Minibinder design against an Rrf2 family protein

The target was an Rrf2 family protein, a putative transcriptional regulator from the Terrabacteria group.

Target sequence: MLVSTKGRYAMRLMTDVARYQCLGPVPLRDVAERENISVKYLEQLARPLVHSDLLHSTRGKGGGYRLTRPASEIKAGDILRAAEGTTIPVACNGLLEDCPRTTECASINFWVGLDRVIEDYVDAVTLADIIVE

Starting binder sequence: SEELRRKIKELEELLEDLKKDAEETIQKRIKNGPTKKTETFLPNTIDIIISTAEEITILKILLQ

Here is the predicted structure of the unmutated complex.
């Protein structure tokens, strides 16, 4: 699994929504102000998070975003996978599928093992765990 | 494909908006001096600009 710029900022978006949604739907302008991130970039990040059913949007004045379920039920891995989009052009990432060099990579077992450790970690951590500290 | 072309266009528009945001922040920094806000927002925005440009480059290669 890759942890890209998209993943890092998607996590910051999700944690901010989780922390402030008790005050009502969280507008992206408020996230942008608190996190010092471009609101235009947050708009791009929010789309895959809504598509993956991690955020719910409320339109109109007083609108914004909320989590679709409790933070304790949202895995860090769910957020990272949603944020990376539909195509990741990385030779060994997604590491055994569709990579034409899989059978030729002498170190493939090492990368598969590392990927599994990473996947196990991000799927063992919830959004609730992250916002505690 | 049409999906790749559409995604490239969206990213190019985002990149232009990000460059504009960065330039405005640089001008504020020059005019008024550095603040906690400019010194946080500018590195974040540059990081995102670089990432967006890399994604555009990769997608254009795939389109060929």
């Amino acid at each position: 699994m890759l942890v890209s710029t998209k993943g890092r900022y998607a996590m910051r978006l999700m944690t901010d929504v989780a922390r402030y949604q008790c005050l009502g739907p969280v507008p992206l302008r408020d996230v942008a102000e608190r996190e010092n991130i471009s609101v235009k970039y947050l708009e791009q990040l929010a789309r895959p998070l809504v598509h993956s059913d991690l955020l719910h949007s409320t339109r109109g004045k007083g609108g914004g975003y909320r989590l679709t379920r409790p933070a304790s039920e949202i895995k860090a891995g769910d957020i990272l996978r949603a944020a990376e989009g539909t195509t990741i052009p990385v030779a060994c990432n997604g590491l055994l599928e569709d990579c034409p060099r899989t059978t030729e990579c002498a170190s493939i077992n090492f990368w598969v093992g590392l990927d599994r450790v990473i996947e196990d970690y991000v799927d063992a951590v919830t959004l609730a765990d992250i916002i505690v500290e | 494909s049409e999906e790749l072309r559409r995604k490239i266009k969206e990213l190019e528009e985002l990149l232009e908006d990000l460059k504009k945001d960065a330039e405005e922040t640089i001008q504020k920094r020059i005019k008024n001096g550095p603040t906690k806000k400019t010194e946080t927002f500018l590195p974040n925005t540059i990081d995102i600009i670089i990432s967006t440009a890399e994604e555009i480059t990769i997608l254009k290669i795939l389109l060929q």

All structures and outcomes described here came from computed predictions rather than from measurements.

1. The first variant made the edit T40->N in the binder's second helix, where T40 rested against target N36. The bottom line was improved predicted binding, and the edit was kept. Binder N40 still touched target N36, while binder N44 gained a hydrogen bond to the backbone of target E35. The benefit may have been indirect, through a small adjustment in how the helix sat.

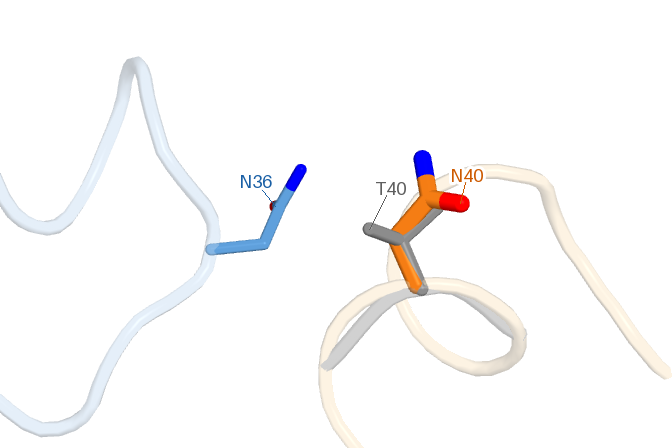
T40->N is shown beside target N36, with the old side chain in gray, the new one in orange and the target in blue. Here and below, any dashes link polar atoms that lie close in one sampled model; the text goes by what most predictions agree on, which may be fewer bonds.

2. K37->F and F41->D were made together in the second helix. Binder K37 had formed a salt bridge with target E33 and hydrogen bonds to the E33 backbone and N36, while binder F41 lay against target N36, I37 and S38. The predicted bond with the target was far weaker than in the best design so far, and both edits were dropped. The binder could not be placed reliably. Losing the charge pair, the aromatic packing or both could have been responsible.

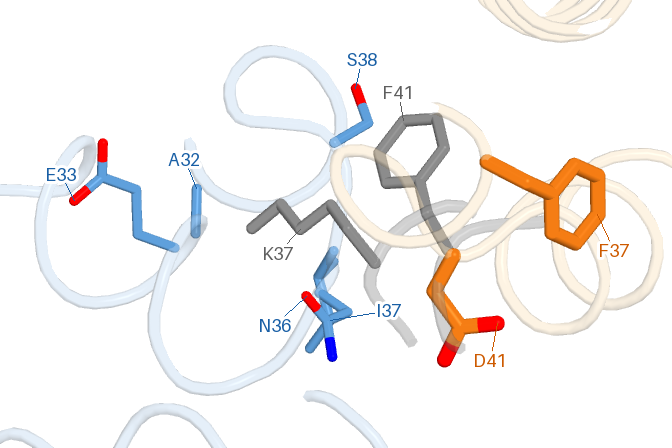
K37->F and F41->D are shown with target A32, E33, N36, I37 and S38.

3. S51->D replaced a second-helix serine that touched target T5. Following this edit, predicted binding was reduced, so serine stayed. Binder D51 still met target T5, but the hydrogen bonds from binder N44 to the target E35 backbone and from binder D47 to target Y9 disappeared. A new negative charge one turn from D47 may have unsettled this polar network.

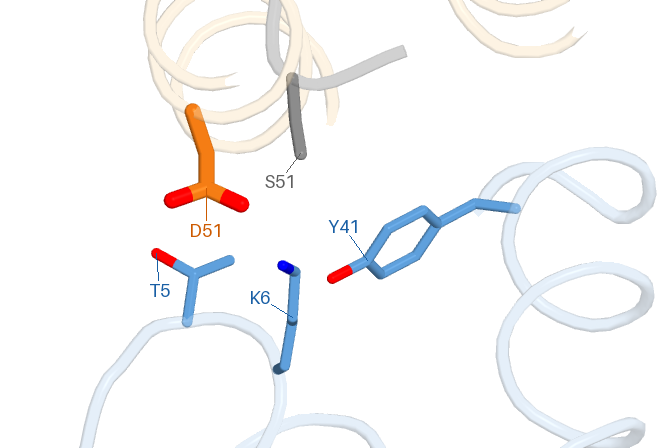
S51->D is shown with target T5, K6 and Y41.

4. K28->L changed a first-helix residue that had no lasting contact with the target. According to the prediction, the variant bound much like the best design so far, and it was not kept. Leucine made no steady contact either, which probably explained the indifference.

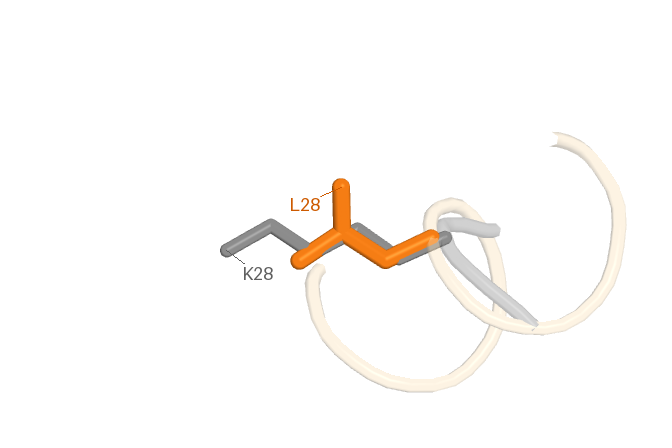
K28->L is shown, with no target residue near enough to draw.

5. I48->Q and S51->M were combined in the second helix, where I48 had leaned on target Y9 and Y41, and S51 on target T5. Predicted recognition of the target was far poorer than in the best design so far, and the pair was discarded. No dependable bound arrangement emerged. A polar amide may have suited the tyrosine rings badly, or methionine may have crowded target T5, but the effects could not be separated.

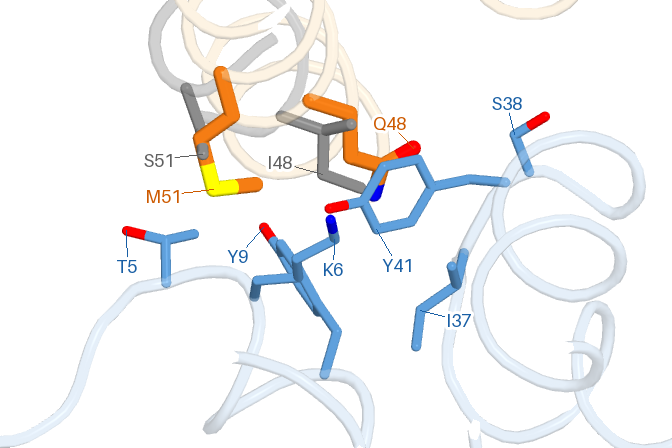
I48->Q and S51->M are shown with target T5, K6, Y9, I37, S38 and Y41.

6. I48->F alone altered the isoleucine that met target Y9 and Y41. Modelled binding deteriorated after this edit, and isoleucine was retained. Binder F48 kept both tyrosine contacts and also reached target T5, I37 and S38. Elsewhere, binder L18 met target Y41, and binder D21 hydrogen-bonded to target S38. These added contacts did not explain the decline, though the larger ring may have forced a less favorable fit.

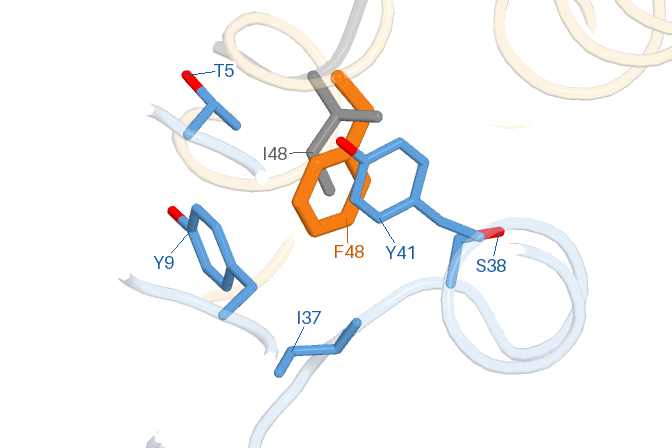
I48->F is shown with target T5, Y9, I37, S38 and Y41.

7. D21->E lengthened a first-helix side chain that only grazed target S38. The net result was improved predicted binding, and the edit joined T40->N. Binder E21 formed a hydrogen bond to target S38. Its extra methylene probably brought the carboxylate within comfortable reach while preserving the charge.

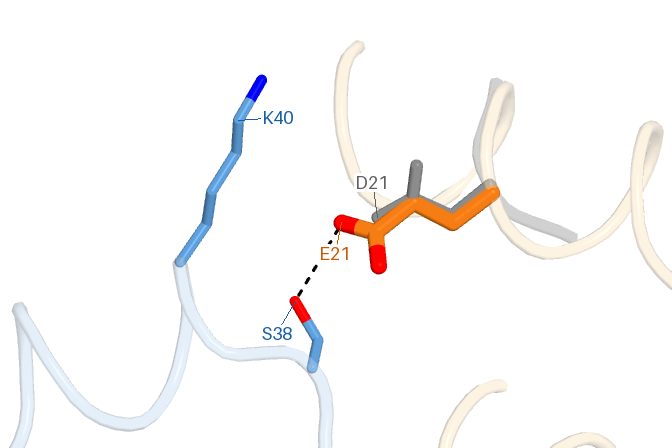
D21->E is shown with target S38 and K40.

8. N44->M replaced a second-helix asparagine that lay against target Y9 and hydrogen-bonded to it and to the backbone of target E35 and N36. The computed association was far weaker than in the best design so far, and the edit was rejected. Methionine touched target Y9 and N36 without those hydrogen bonds. Binder D17 also lost a salt bridge with target K40, and binder F41 lost contact with target I37. The site probably favored an amide, which can both donate and accept hydrogen bonds.

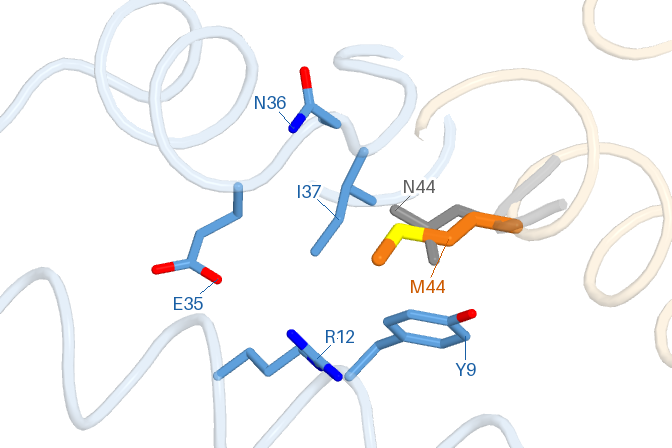
N44->M is shown with target Y9, R12, E35, N36 and I37.

9. N40->A and D47->E were paired in the second helix. Binder N40 had touched target N36, while binder D47 held a salt bridge with target R8 and a hydrogen bond to target Y9. Following these edits, predicted binding was enhanced, and both were carried forward alongside E21. Binder E47 preserved the polar contacts and added packing against target T5 and Y9. Binder A40 still touched target N36, although binder N44 lost its bond to the target E35 backbone. Glutamate's reach or alanine's preference for helices could have helped, but neither edit was tested alone.

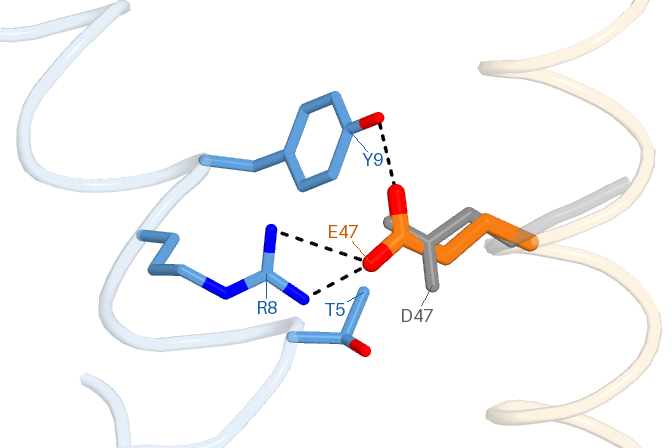
D47->E is shown with target T5, R8 and Y9.

10. A40->Q and I48->W enlarged the binder alanine beside target N36 and the isoleucine against target Y9 and Y41. According to the prediction, this variant bound worse than the best design so far, and it was set aside. Binder Q40 and the binder K37 backbone hydrogen-bonded to target N36. Binder W48 spread across target Y9, I37, S38 and Y41, and binder L18 reached target Y41. However, binder N44 and E47 lost their packing with target Y9, and N44 lost its bond to the target N36 backbone. Crowding by tryptophan would fit the I48->F result, although glutamine may have contributed.

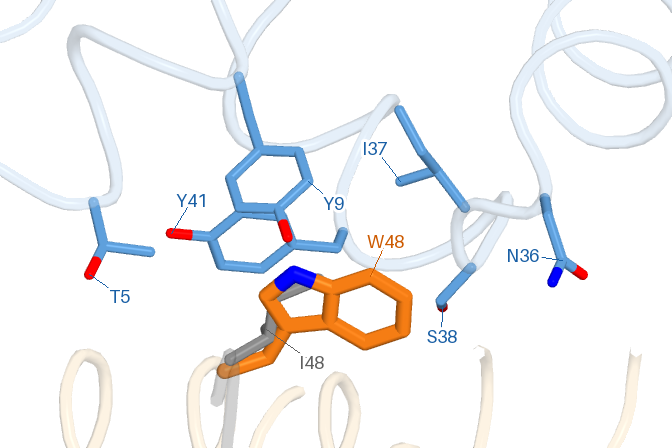
I48->W is shown with target T5, Y9, N36, I37, S38 and Y41.

11. I50->G removed a second-helix side chain that did not consistently touch the target. Predicted recognition was about equal to that of the best design so far, and the edit was not adopted. Glycine also made no lasting contact, and its usual tendency to loosen helices carried no evident cost here.

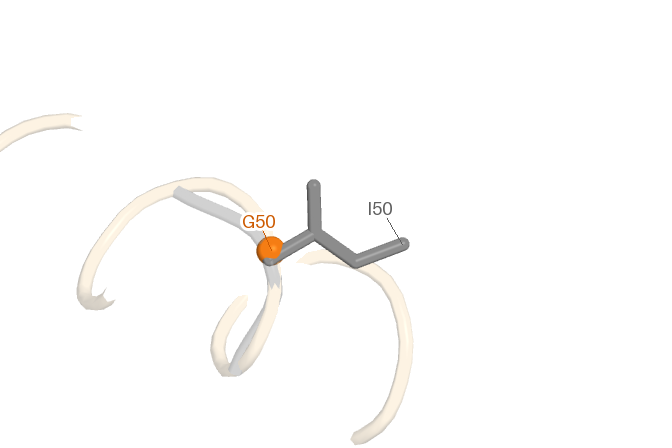
I50->G is shown, with no target residue close enough to appear.

12. K28->L was tried again on the updated binder, where K28 still lacked a steady target partner. Computed binding remained comparable, and lysine stayed. Leucine again formed no persistent contact, suggesting that this position remained outside the interface.

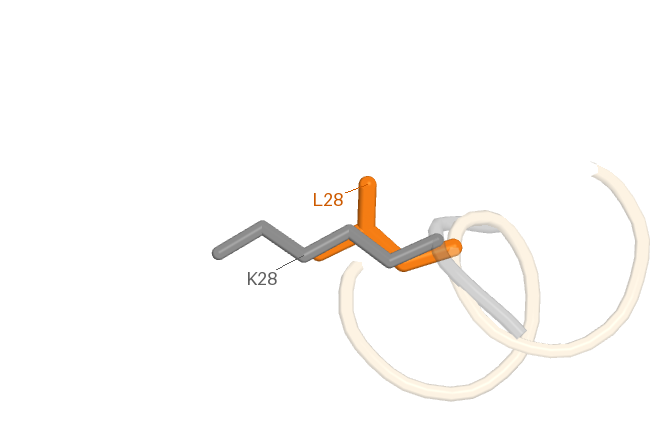
K28->L is shown, with no target residue within drawing range.

13. I30->K put a charge at a first-helix position that had no regular contact with the target. The bottom line was essentially unaffected predicted binding, and the edit was left out. Lysine found no stable target partner, so the change in chemistry probably mattered little to the interface.

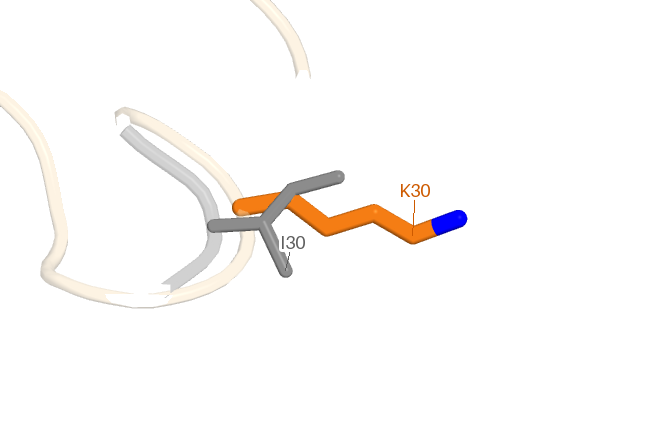
I30->K is shown, with no target residue near enough to include.

14. L14->W changed the first-helix leucine nestled against target K40, Y41 and Q44. The modelled bond with the target was far weaker than in the best design so far, so leucine was retained. The binder's placement was too uncertain to assign new contacts. The bulky indole may not have fitted the space that leucine occupied.

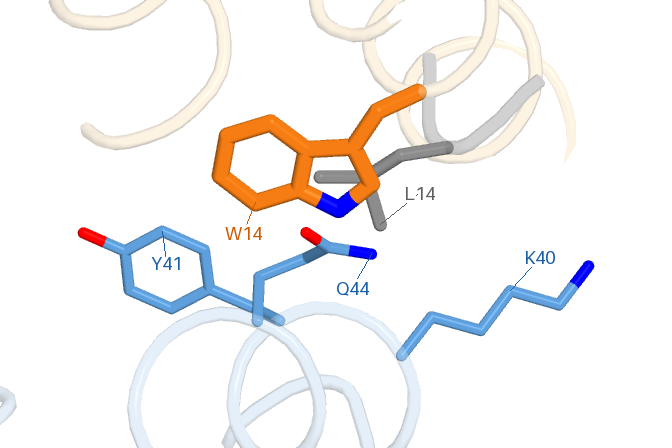
L14->W is shown with target K40, Y41 and Q44.

15. K37->Y and I48->V changed the binder lysine that bonded with target E33 and N36 and the isoleucine that contacted target Y9 and Y41. Following these edits, predicted binding was greatly reduced, and neither was kept. Binder Y37 only brushed target N36, leaving no link to target E33. Binder V48 still met both target tyrosines, but binder E47 lost its packing with target Y9. Loss of the lysine's polar contacts was a plausible cause, as in variant 2, though the smaller valine could have shared the blame.

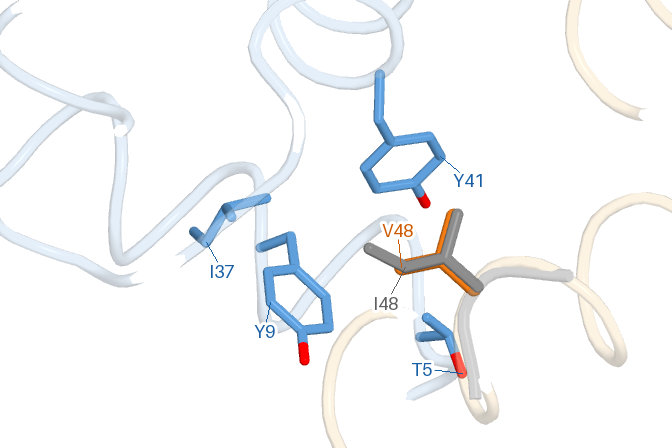
I48->V is shown with target T5, Y9, I37 and Y41.

16. N44->Y replaced the binder asparagine that touched target Y9 and hydrogen-bonded to it and to the target N36 backbone. The variant was predicted to bind worse than the best design so far, and asparagine stayed. Binder Y44 lay against target Y9, R12 and N36 without those hydrogen bonds. As with methionine, packing apparently could not replace the amide's polar interactions.

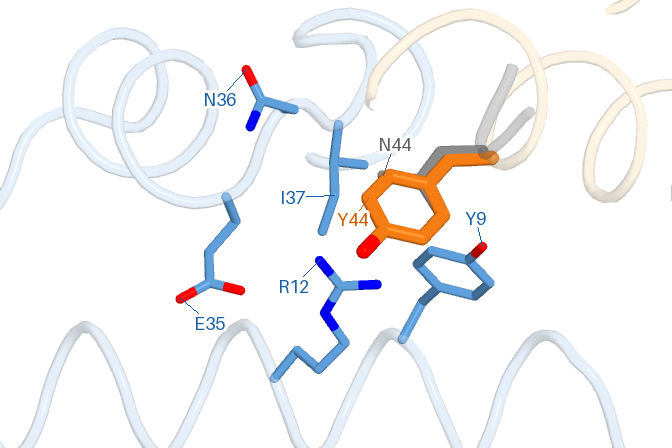
N44->Y is shown with target Y9, R12, E35, N36 and I37.

The best design overall was variant 9, which differed from the start by D21->E, T40->A and D47->E. It was predicted to bind far better than the starting design, and its interface was modelled with confidence.

Final binder sequence: SEELRRKIKELEELLEDLKKEAEETIQKRIKNGPTKKTEAFLPNTIEIIISTAEEITILKILLQ

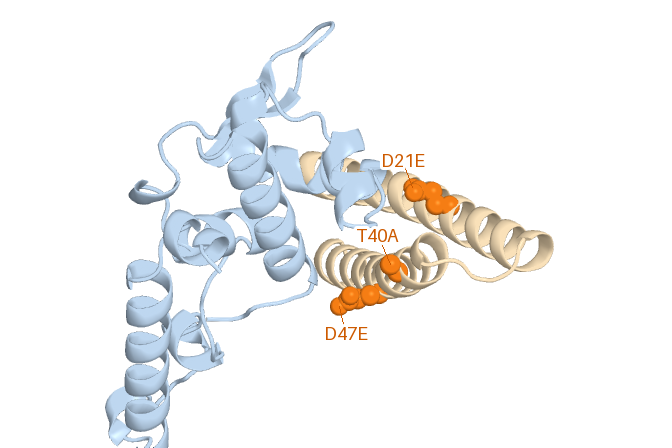
The whole final complex is shown with the target in pale blue, the binder in pale orange and the side chains that differ from the start as orange spheres.

The predictions favored a binder with moderately sized hydrophobic side chains at the target's tyrosines: L14 against target K40, Y41 and Q44, and I48 against target Y9 and Y41. Around these, they favored polar groups with suitable reach, most clearly binder N44 for target Y9 and the N36 backbone, and binder E21 for target S38. Small, neutral binder S51 suited target T5.

Paired edits gave less direct support for binder E47 at target R8 and Y9, binder A40 beside target N36, positively charged binder K37 at target E33, and aromatic binder F41 over target N36 to S38. The salt bridges from binder E10 to target R47 and from binder E55 to target K6 persisted but were never tested.

On the binder, the predictions argued against large aromatics at 14 or 48, methionine or tyrosine at 44, and aspartate at 51, while the edits at 28, 30 and 50 made little difference. Overall, they favored modest changes that largely preserved the polar network over bulky side chains that simply touched more of the target.